Scientist: How does a small helical binder cover a long, greasy strip of protein surface while accommodating the charges along its edges? The target is a flagellin N-terminal domain-containing protein from Alphaproteobacteria.

Its sequence is: MVDSISLINSALSTSVGSTRRATELREDSANNLASGTRVNEVRDDPSDYLRAKALIDAVADLGSQKGTIELEQSQIEVGNVALGTIEDLGRQLQGLANAAKTAETLVEREALSEQFNNVRNQIDQVVKDSSFDGEASLTDVSSDLLGIGDASIDYNDFATLTDINAAINSINTAIDDVRTRQSNFGSELAALDVEEEFTTNLANSFQEGIDELVNADLSEEAAVTLAAQVRTDLSFQGQAILAQSESLLLGLFSS

The starting minibinder, 63 residues long, is: MSDSDEFILLLLKLAREESRKYIKFLYKKRPGSPEKVEKFEKSIFSALDSLEKEFEEARRKEK

Here is the predicted structure of the unmutated complex.
């Protein structure tokens, strides 16, 4: 049975073989380009231009996709700022409910209840105001959906400590919900950053293909070098970069 | 098949392979909505499918 170290060595040896060939061909291609490119005219072959146009249009399509990703990132960022404001308003609601605990009269508690509802309404206004490019950034958030009650209807204008504690418990739950939503937006932004990077790397790989098709003579060696670079550029895992470096060293011992 | 055709077909093959691996990674490792990952998947493969289609049309127009 092959153990985990042997499996790793086998995978690294396979990767090293491809990487070593690509590195060698890249060095040869760079030398040839330096020596030949200045003396050779760029060839304007209509057939190669038509083939390059397919890649050019793919680069444009990926650029459009990148713009769509950037728009979504901006929408989430607006929503996240709004959630931060809503958390601050939730803390103001906490302060008002806590002040009601020390109020000496029902008139003072009724005044705090009215202030509570004004801040509660500000939550709903922040949600309505949170939009980007005509699209709402928060679609499932409101004072009601967060579970924050109307102080006069649901908390009896803070008439009793039981009423006040119900409000505090609802606010604490709402703040936890807001923080969970902020965490989810953070995860979505991280995912979009990774999607944007992949899209950019794919477009760059196609642009390198366009440049090779138009400017350099296509050979098996140049194609292998570009293929190795394309695979490296499209790899998201940092382990692929580290494996490439370690595989070059292991290839010296294994091959 | 010409060297240019072989080059473009290799590039397209690599792009499809790495995109499949990347989408599989997004489904497994990211907590984001599966719906948004599916949208990204469709957008990427739509671009690759359009490249292939335009490439085949360009081949038919060759003198």
């Amino acid at each position: 049975m092959v153990d985990s170290i042997s499996l790793i060595n086998s995978a690294l040896s396979t990767s090293v073989g491809s990487t070593r060939r690509a590195t060698e061909l890249r060095e040869d291609s760079a030398n040839n380009l330096a020596s030949g490119t200045r003396v050779n005219e760029v060839r304007d072959d209509p057939s190669d231009y038509l083939r390059a146009k397919a890649l050019i249009d793919a680069v444009a399509d990926l650029g459009s996709q990148k713009g769509t990703i950037e728009l979504e990132q901006s929408q989430i960022e607006v929503g996240n700022v709004a959630l931060g404001t809503i958390e601050d308003l939730g803390r103001q609601l906490q302060g008002l409910a806590n002040a009601a605990k020390t109020a000496e009269t029902l008139v003072e508690r009724e005044a705090l209840s009215e202030q509570f509802n004004n801040v509660r309404n500000q939550i709903d206004q922040v949600v309505k105001d949170s939009s980007f490019d005509g699209e709402a950034s928060l679609t499932d958030v409101s004072s009601d959906l967060l579970g924050i009650g109307d102080a006069s209807i649901d908390y009896n204008d803070f008439a009793t400590l039981t009423d006040i504690n119900a409000a505090i418990n609802s606010i604490n739950t709402a703040i936890d919900d807001v923080r969970t939503r902020q965490s989810n937006f953070g995860s979505e932004l991280a995912a979009l950053d990774v999607e944007e990077e992949f899209t950019t790397n794919l477009a760059n790989s196609f642009q390198e293909g366009i440049d090779e098709l138009v400017n350099a003579d296509l050979s098996e060696e140049a194609a292998v070098t570009l293929a190795a670079q394309v695979r490296t550029d499209l790899s998201f895992q940092g382990q692929a970069i580290l494996a490439q470096s370690e595989s070059l060293l292991l290839g010296l011992f294994s091959s | 098949m010409s060297d240019s055709d072989e080059f473009i077909l290799l590039l397209l093959k690599l792009a499809r392979e790495e995109s499949r691996k990347y989408i599989k990674f997004l489904y497994k490792k990211r907590p984001g909505s599966p719906e948004k990952v599916e949208k990204f998947e469709k957008s990427i493969f739509s671009a690759l499918d359009s490249l292939e289609k335009e490439f085949e049309e360009a081949r038919r127009k060759e003198k």

Colleague: It lays two helices, joined by a loop, along that strip. Every structure and binding effect here is computed rather than measured.

Scientist: In the first trial, what happens to affinity with Arg30→Tyr, Gly32→Tyr, Ala47→His and Glu54→Met?

Colleague: Predicted affinity falls sharply. In the binder's loop, Arg30 originally touches target Ala191, while Gly32 has no steady partner. On its second helix, Ala47 meets target Leu62, and Glu54 meets target Ala54 and Asp57. The variant cannot be placed reliably, and no single change can be blamed.

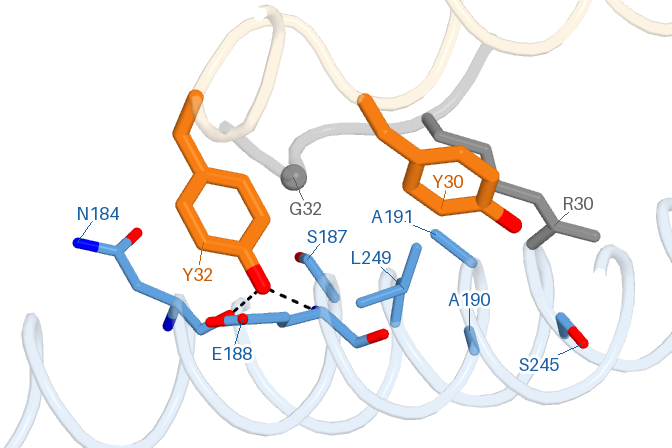
Arg30→Tyr and Gly32→Tyr near target Ser187, Glu188 and Ala191, with old side chains gray, new ones orange and target residues blue. Here and below, any dashes link polar atoms that lie close in one sampled model; the description keeps to bonds found in a majority of the models.

Scientist: Is the binder worse after Ser33→Asn, Phe40→Asn, Leu48→Met and Phe55→Gln?

Colleague: Yes, it is predicted to bind far worse, with no dependable arrangement. Binder Ser33 only grazes target Glu188, but Phe40 covers target Ile69, Glu195 and Phe198, Leu48 meets target Phe206, and Phe55 meets target Arg51. Trading the Phe40 ring for a small amide plausibly costs nonpolar packing, though that change isn't isolated.

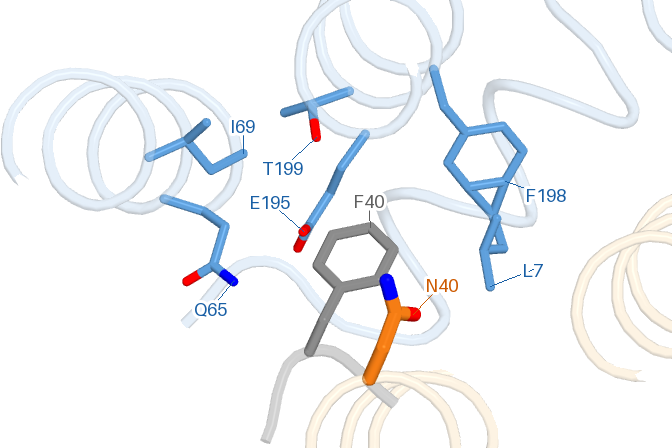
Phe40→Asn near target Ile69, Glu195 and Phe198.

Scientist: Is binding gained or reduced with Ala58→Ile?

Colleague: Gained, in the prediction, making this the best design so far. Near the end of the second helix, alanine touches target Leu50, whereas isoleucine also reaches target Arg51. The larger side chain probably exploits the hydrocarbon stretch beneath arginine's charged tip.

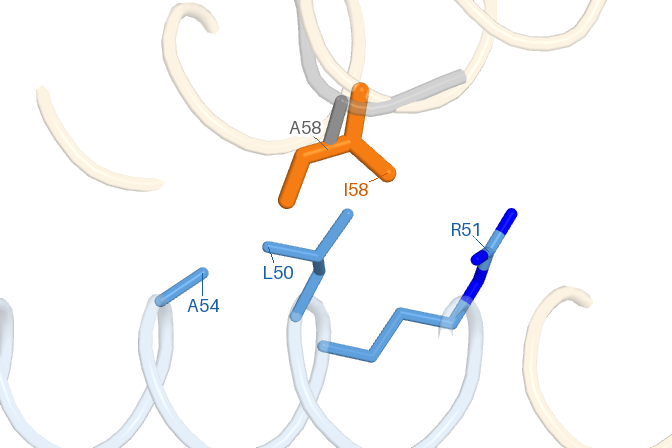
Ala58→Ile near target Leu50, Arg51 and Ala54.

Scientist: With Ile58 kept, describe the binding consequence of Phe7→Trp.

Colleague: Decline, as modelled. Either ring on the first helix contacts target Gly209, Leu213, Leu218, Ala223 and Leu226. Elsewhere, binder Phe40 and Phe55 gain contacts, but Leu11 loses target Leu55 and Ala47 loses target Leu62. The extra bulk may nudge the binder out of its seat.

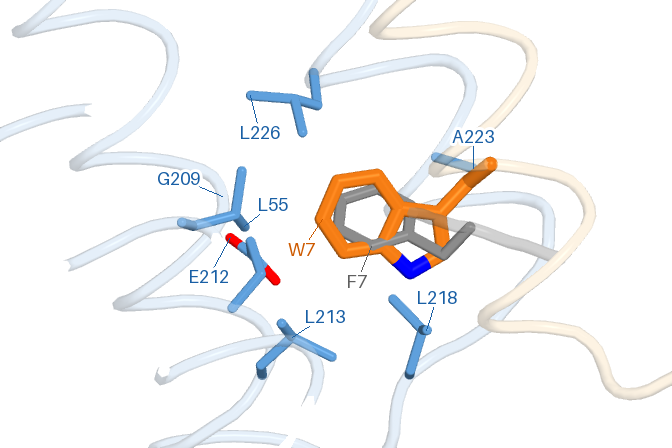
Phe7→Trp among target Leu213, Leu218 and Leu226.

Scientist: I need something at least as good as the best design so far. Does Leu11→Arg with Glu18→Pro clear that bar?

Colleague: No, predicted binding falls far short, and the placement is uncertain. Binder Leu11 normally rests against target Leu55 and Val230, while Glu18 pairs with target Arg231 and touches Leu234. Arginine would put charge among hydrocarbons, and proline would remove a salt bridge and could kink the first helix.

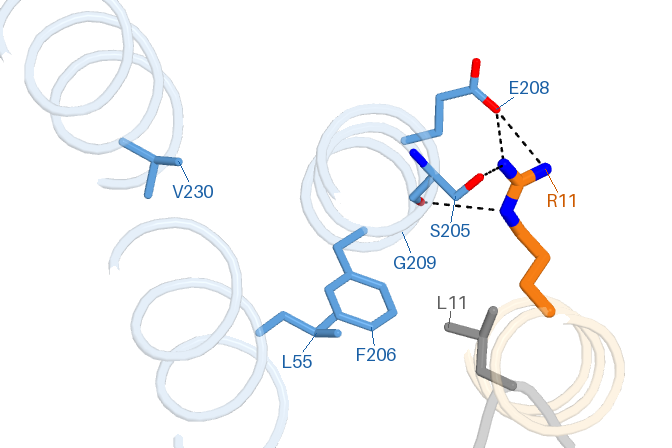
Leu11→Arg near target Leu55, Phe206 and Val230.

Scientist: How do Leu10→Val, Leu11→Lys, Lys39→Ile and Ile58→Arg look for binding?

Colleague: Poor; computed binding deteriorates greatly, leaving no trustworthy complex. Binder Leu10 ordinarily touches target Ala227, and Lys39 forms a salt bridge with target Glu72 that isoleucine cannot make. Positions 11 and 58 both trade hydrocarbon for charge. Any of these could contribute.

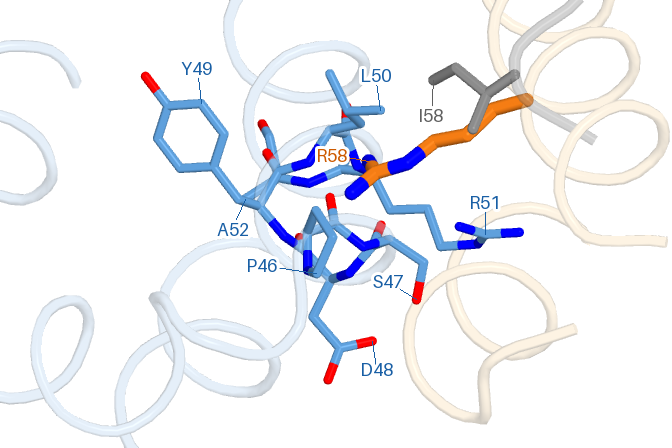
Ile58→Arg, laid onto the earlier design's pose, near target Ser47, Leu50 and Arg51.

Scientist: What happens to affinity with Glu54→Tyr alone?

Colleague: Predicted affinity drops steeply. Binder Glu54 lies against target Ala54 and close to the negative Asp57, so removing its charge might seem helpful. Yet tyrosine yields no convincing pose. Its ring may fit badly, but the contacts don't explain the loss.

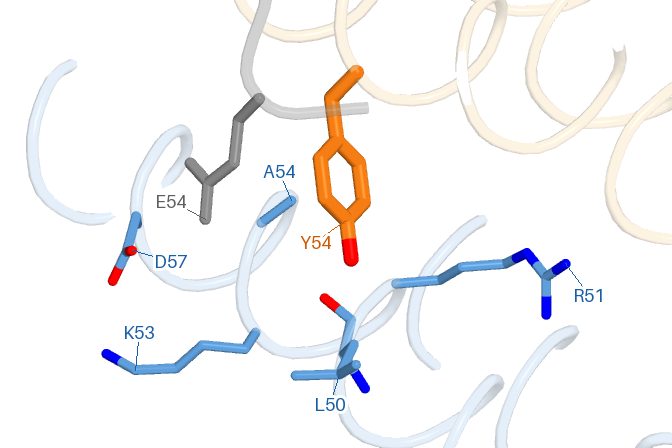
Glu54→Tyr near target Lys53, Ala54 and Asp57.

Scientist: Is the binder worse after Leu14→Tyr, Tyr22→Ile, Leu51→Met and Arg59→Asp?

Colleague: No, it is expected to bind about the same, and the changes aren't kept. Binder Tyr14 adds contact with target Arg231, and Asp59 forms a salt bridge with target Arg51. However, Ile22 loses tyrosine's hydrogen bond to the backbone of target Val194, Met51 loses target Ala58, and Lys39 parts from target Glu72. Gains and losses may cancel.

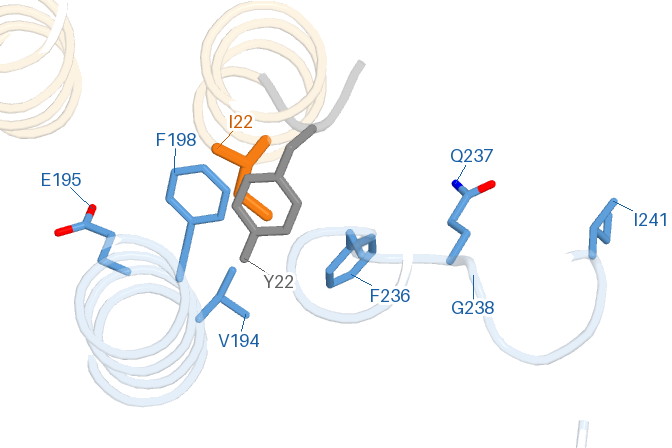
Tyr22→Ile near target Val194, Phe198 and Phe236.

Scientist: Is binding gained or reduced with Asp3→Pro and Tyr22→Asn?

Colleague: Gained, by prediction, so both join Ile58 in the best design so far. Binder Asp3 merely brushes target Leu218, whereas proline sits against Leu218, Ser219 and Glu220. Proline suits a helix's first turn, and here it removes a negative charge near a target glutamate. Binder Asn22 keeps target Phe198 but loses Val194, while Leu14, Glu18 and Leu26 on the binder gain contacts. The credit can't be divided.

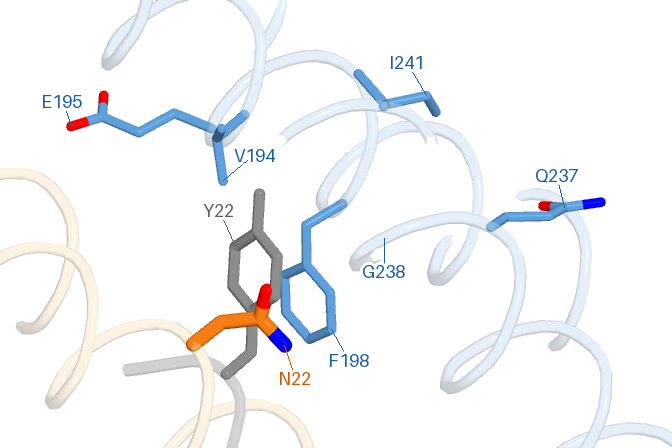
Tyr22→Asn near target Val194, Glu195 and Phe198.

Scientist: What is the binding consequence of Ser19→Ala with Pro31→Gln?

Colleague: None to speak of, as computed. Serine and alanine both touch target Phe198, suggesting the hydroxyl is dispensable. Neither residue at binder position 31 steadily meets the target. The pair isn't carried forward.

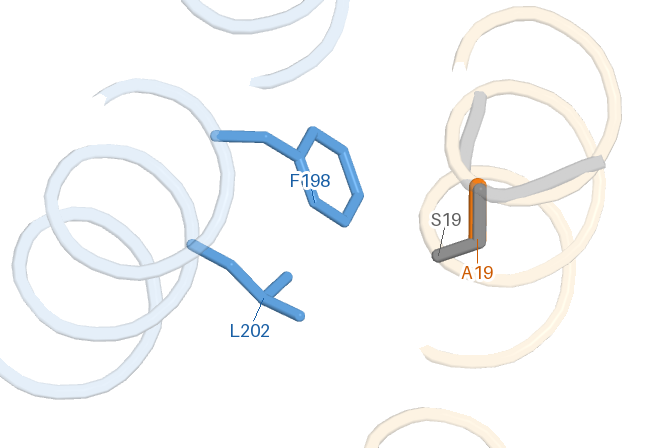
Ser19→Ala near target Phe198 and Leu202.

Scientist: Is Pro31→Gln alone at least as good as the best design so far?

Colleague: Yes, it roughly matches it in predicted binding. This loop position still lacks a steady partner, and a new salt bridge between binder Lys36 and target Glu72 brings no evident benefit. Proline stays.

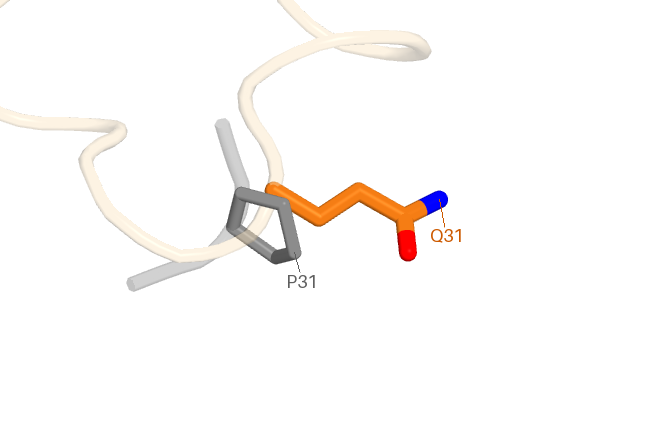
Pro31→Gln, with no target residue close enough to draw.

Scientist: How does Leu51→Lys look for binding?

Colleague: Poor; modelled binding deteriorates severely, and no reliable pose emerges. From the second helix, leucine nestles among target Ala54, Leu55, Ala58 and Phe206. Lysine would probably have to shed water there without an opposite charge to compensate.

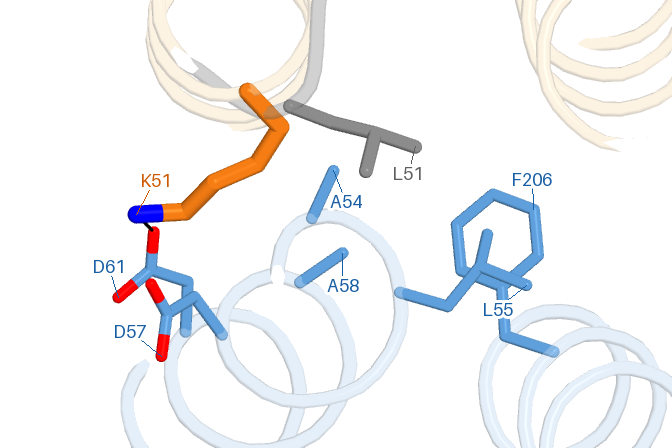
Leu51→Lys near target Ala54, Leu55, Ala58 and Phe206.

Scientist: What happens to affinity with Ser19→Asp and Leu48→Arg?

Colleague: Predicted affinity plunges, and the binder's position is unresolved. The original residues touch target Phe198 and Phe206, respectively. Burying charge against either ring is probably costly, though this trial doesn't separate the two.

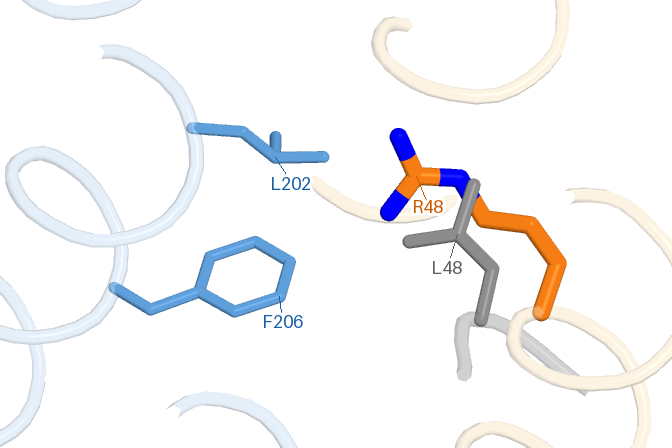
Leu48→Arg, laid onto the earlier design's pose, near target Leu202 and Phe206.

Scientist: Is the binder worse after Pro3→Phe and Leu48→Tyr?

Colleague: Yes, it is predicted to bind far worse. Both positions keep their partners, with Phe3 adding target Ala223 and Tyr48 adding target Leu202. Binder Phe55 and Ile58 gain contacts too, but Ala15, Glu18 and Phe40 lose target Phe206, Phe198 and Ile69, respectively. The larger rings may gain local contact at the expense of the central fit.

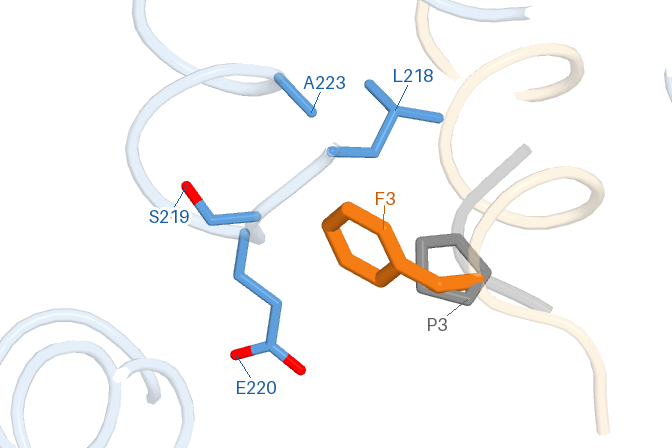
Pro3→Phe near target Leu218, Ser219, Glu220 and Ala223.

Scientist: Is binding gained or reduced with Phe7→Leu, Asn22→His, Ala47→Ile and Phe55→Gln?

Colleague: Gained, in the prediction, and all four are kept. Binder Leu7 retains target Leu226 and trades Gly209 and Leu218 for Leu213 and Ala223. Binder His22 reaches target Phe236 as well as Phe198. Where alanine made only glancing contact, Ile47 rests against target Ala58, Asp61 and Leu62. Binder Gln55 stays against target Arg51 and adds a hydrogen bond to its backbone. Closer shape matching may explain the gain, but no change is isolated.

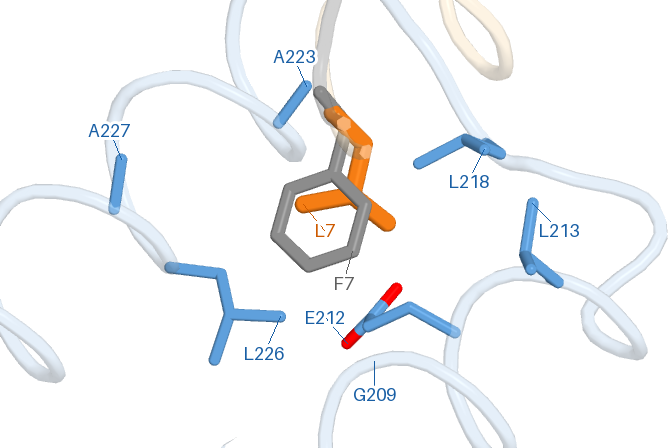
Phe7→Leu near target Leu213, Ala223 and Leu226.

Scientist: Which design is best overall?

Colleague: That one, with a confidently modelled interface and far better predicted binding than the start. It carries Asp3→Pro, Phe7→Leu, Tyr22→His, Ala47→Ile, Phe55→Gln and Ala58→Ile.

Its sequence is: MSPSDELILLLLKLAREESRKHIKFLYKKRPGSPEKVEKFEKSIFSILDSLEKEQEEIRRKEK

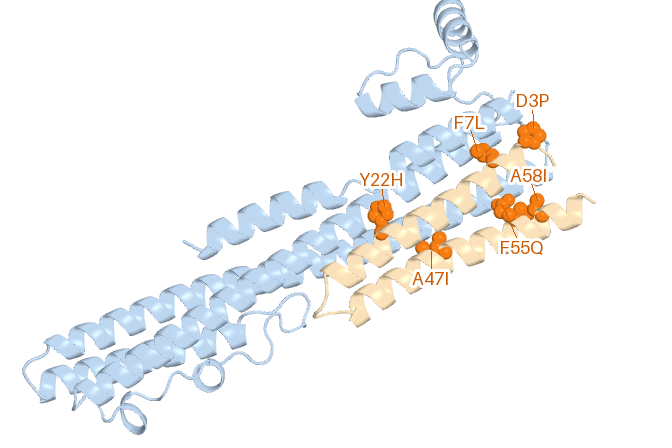
The final complex, with the target pale blue, the binder pale orange and side chains that differ from the start as orange spheres.

Scientist: So what does this target want from a binder?

Colleague: The predictions favor fitted nonpolar side chains along both helices. Binder Leu7, Leu11 and Leu14 cover the target surface around Leu226, Ala227 and Val230. Binder Phe40 meets target Ile69, Ile47 meets target Leu62, and Leu48 and Leu51 share target Phe206. Isoleucine at binder position 58 is the only gain shown by a single change; Pro3, Leu7, His22, Ile47 and Gln55 are supported only in combination. Position 22 accepts varied side chains, all touching target Phe198.

Charges appear best placed where they have partners, as with binder Asp5 and Glu62 beside target Arg51, and binder Arg30 and Lys36 beside target Glu72. The predictions favor avoiding tryptophan at binder position 7, lysine at 51 and tyrosine at 54. Less certainly, since those changes came in groups, they also argue against charge at 11, 19 or 48, proline at 18 and a small polar residue at 40.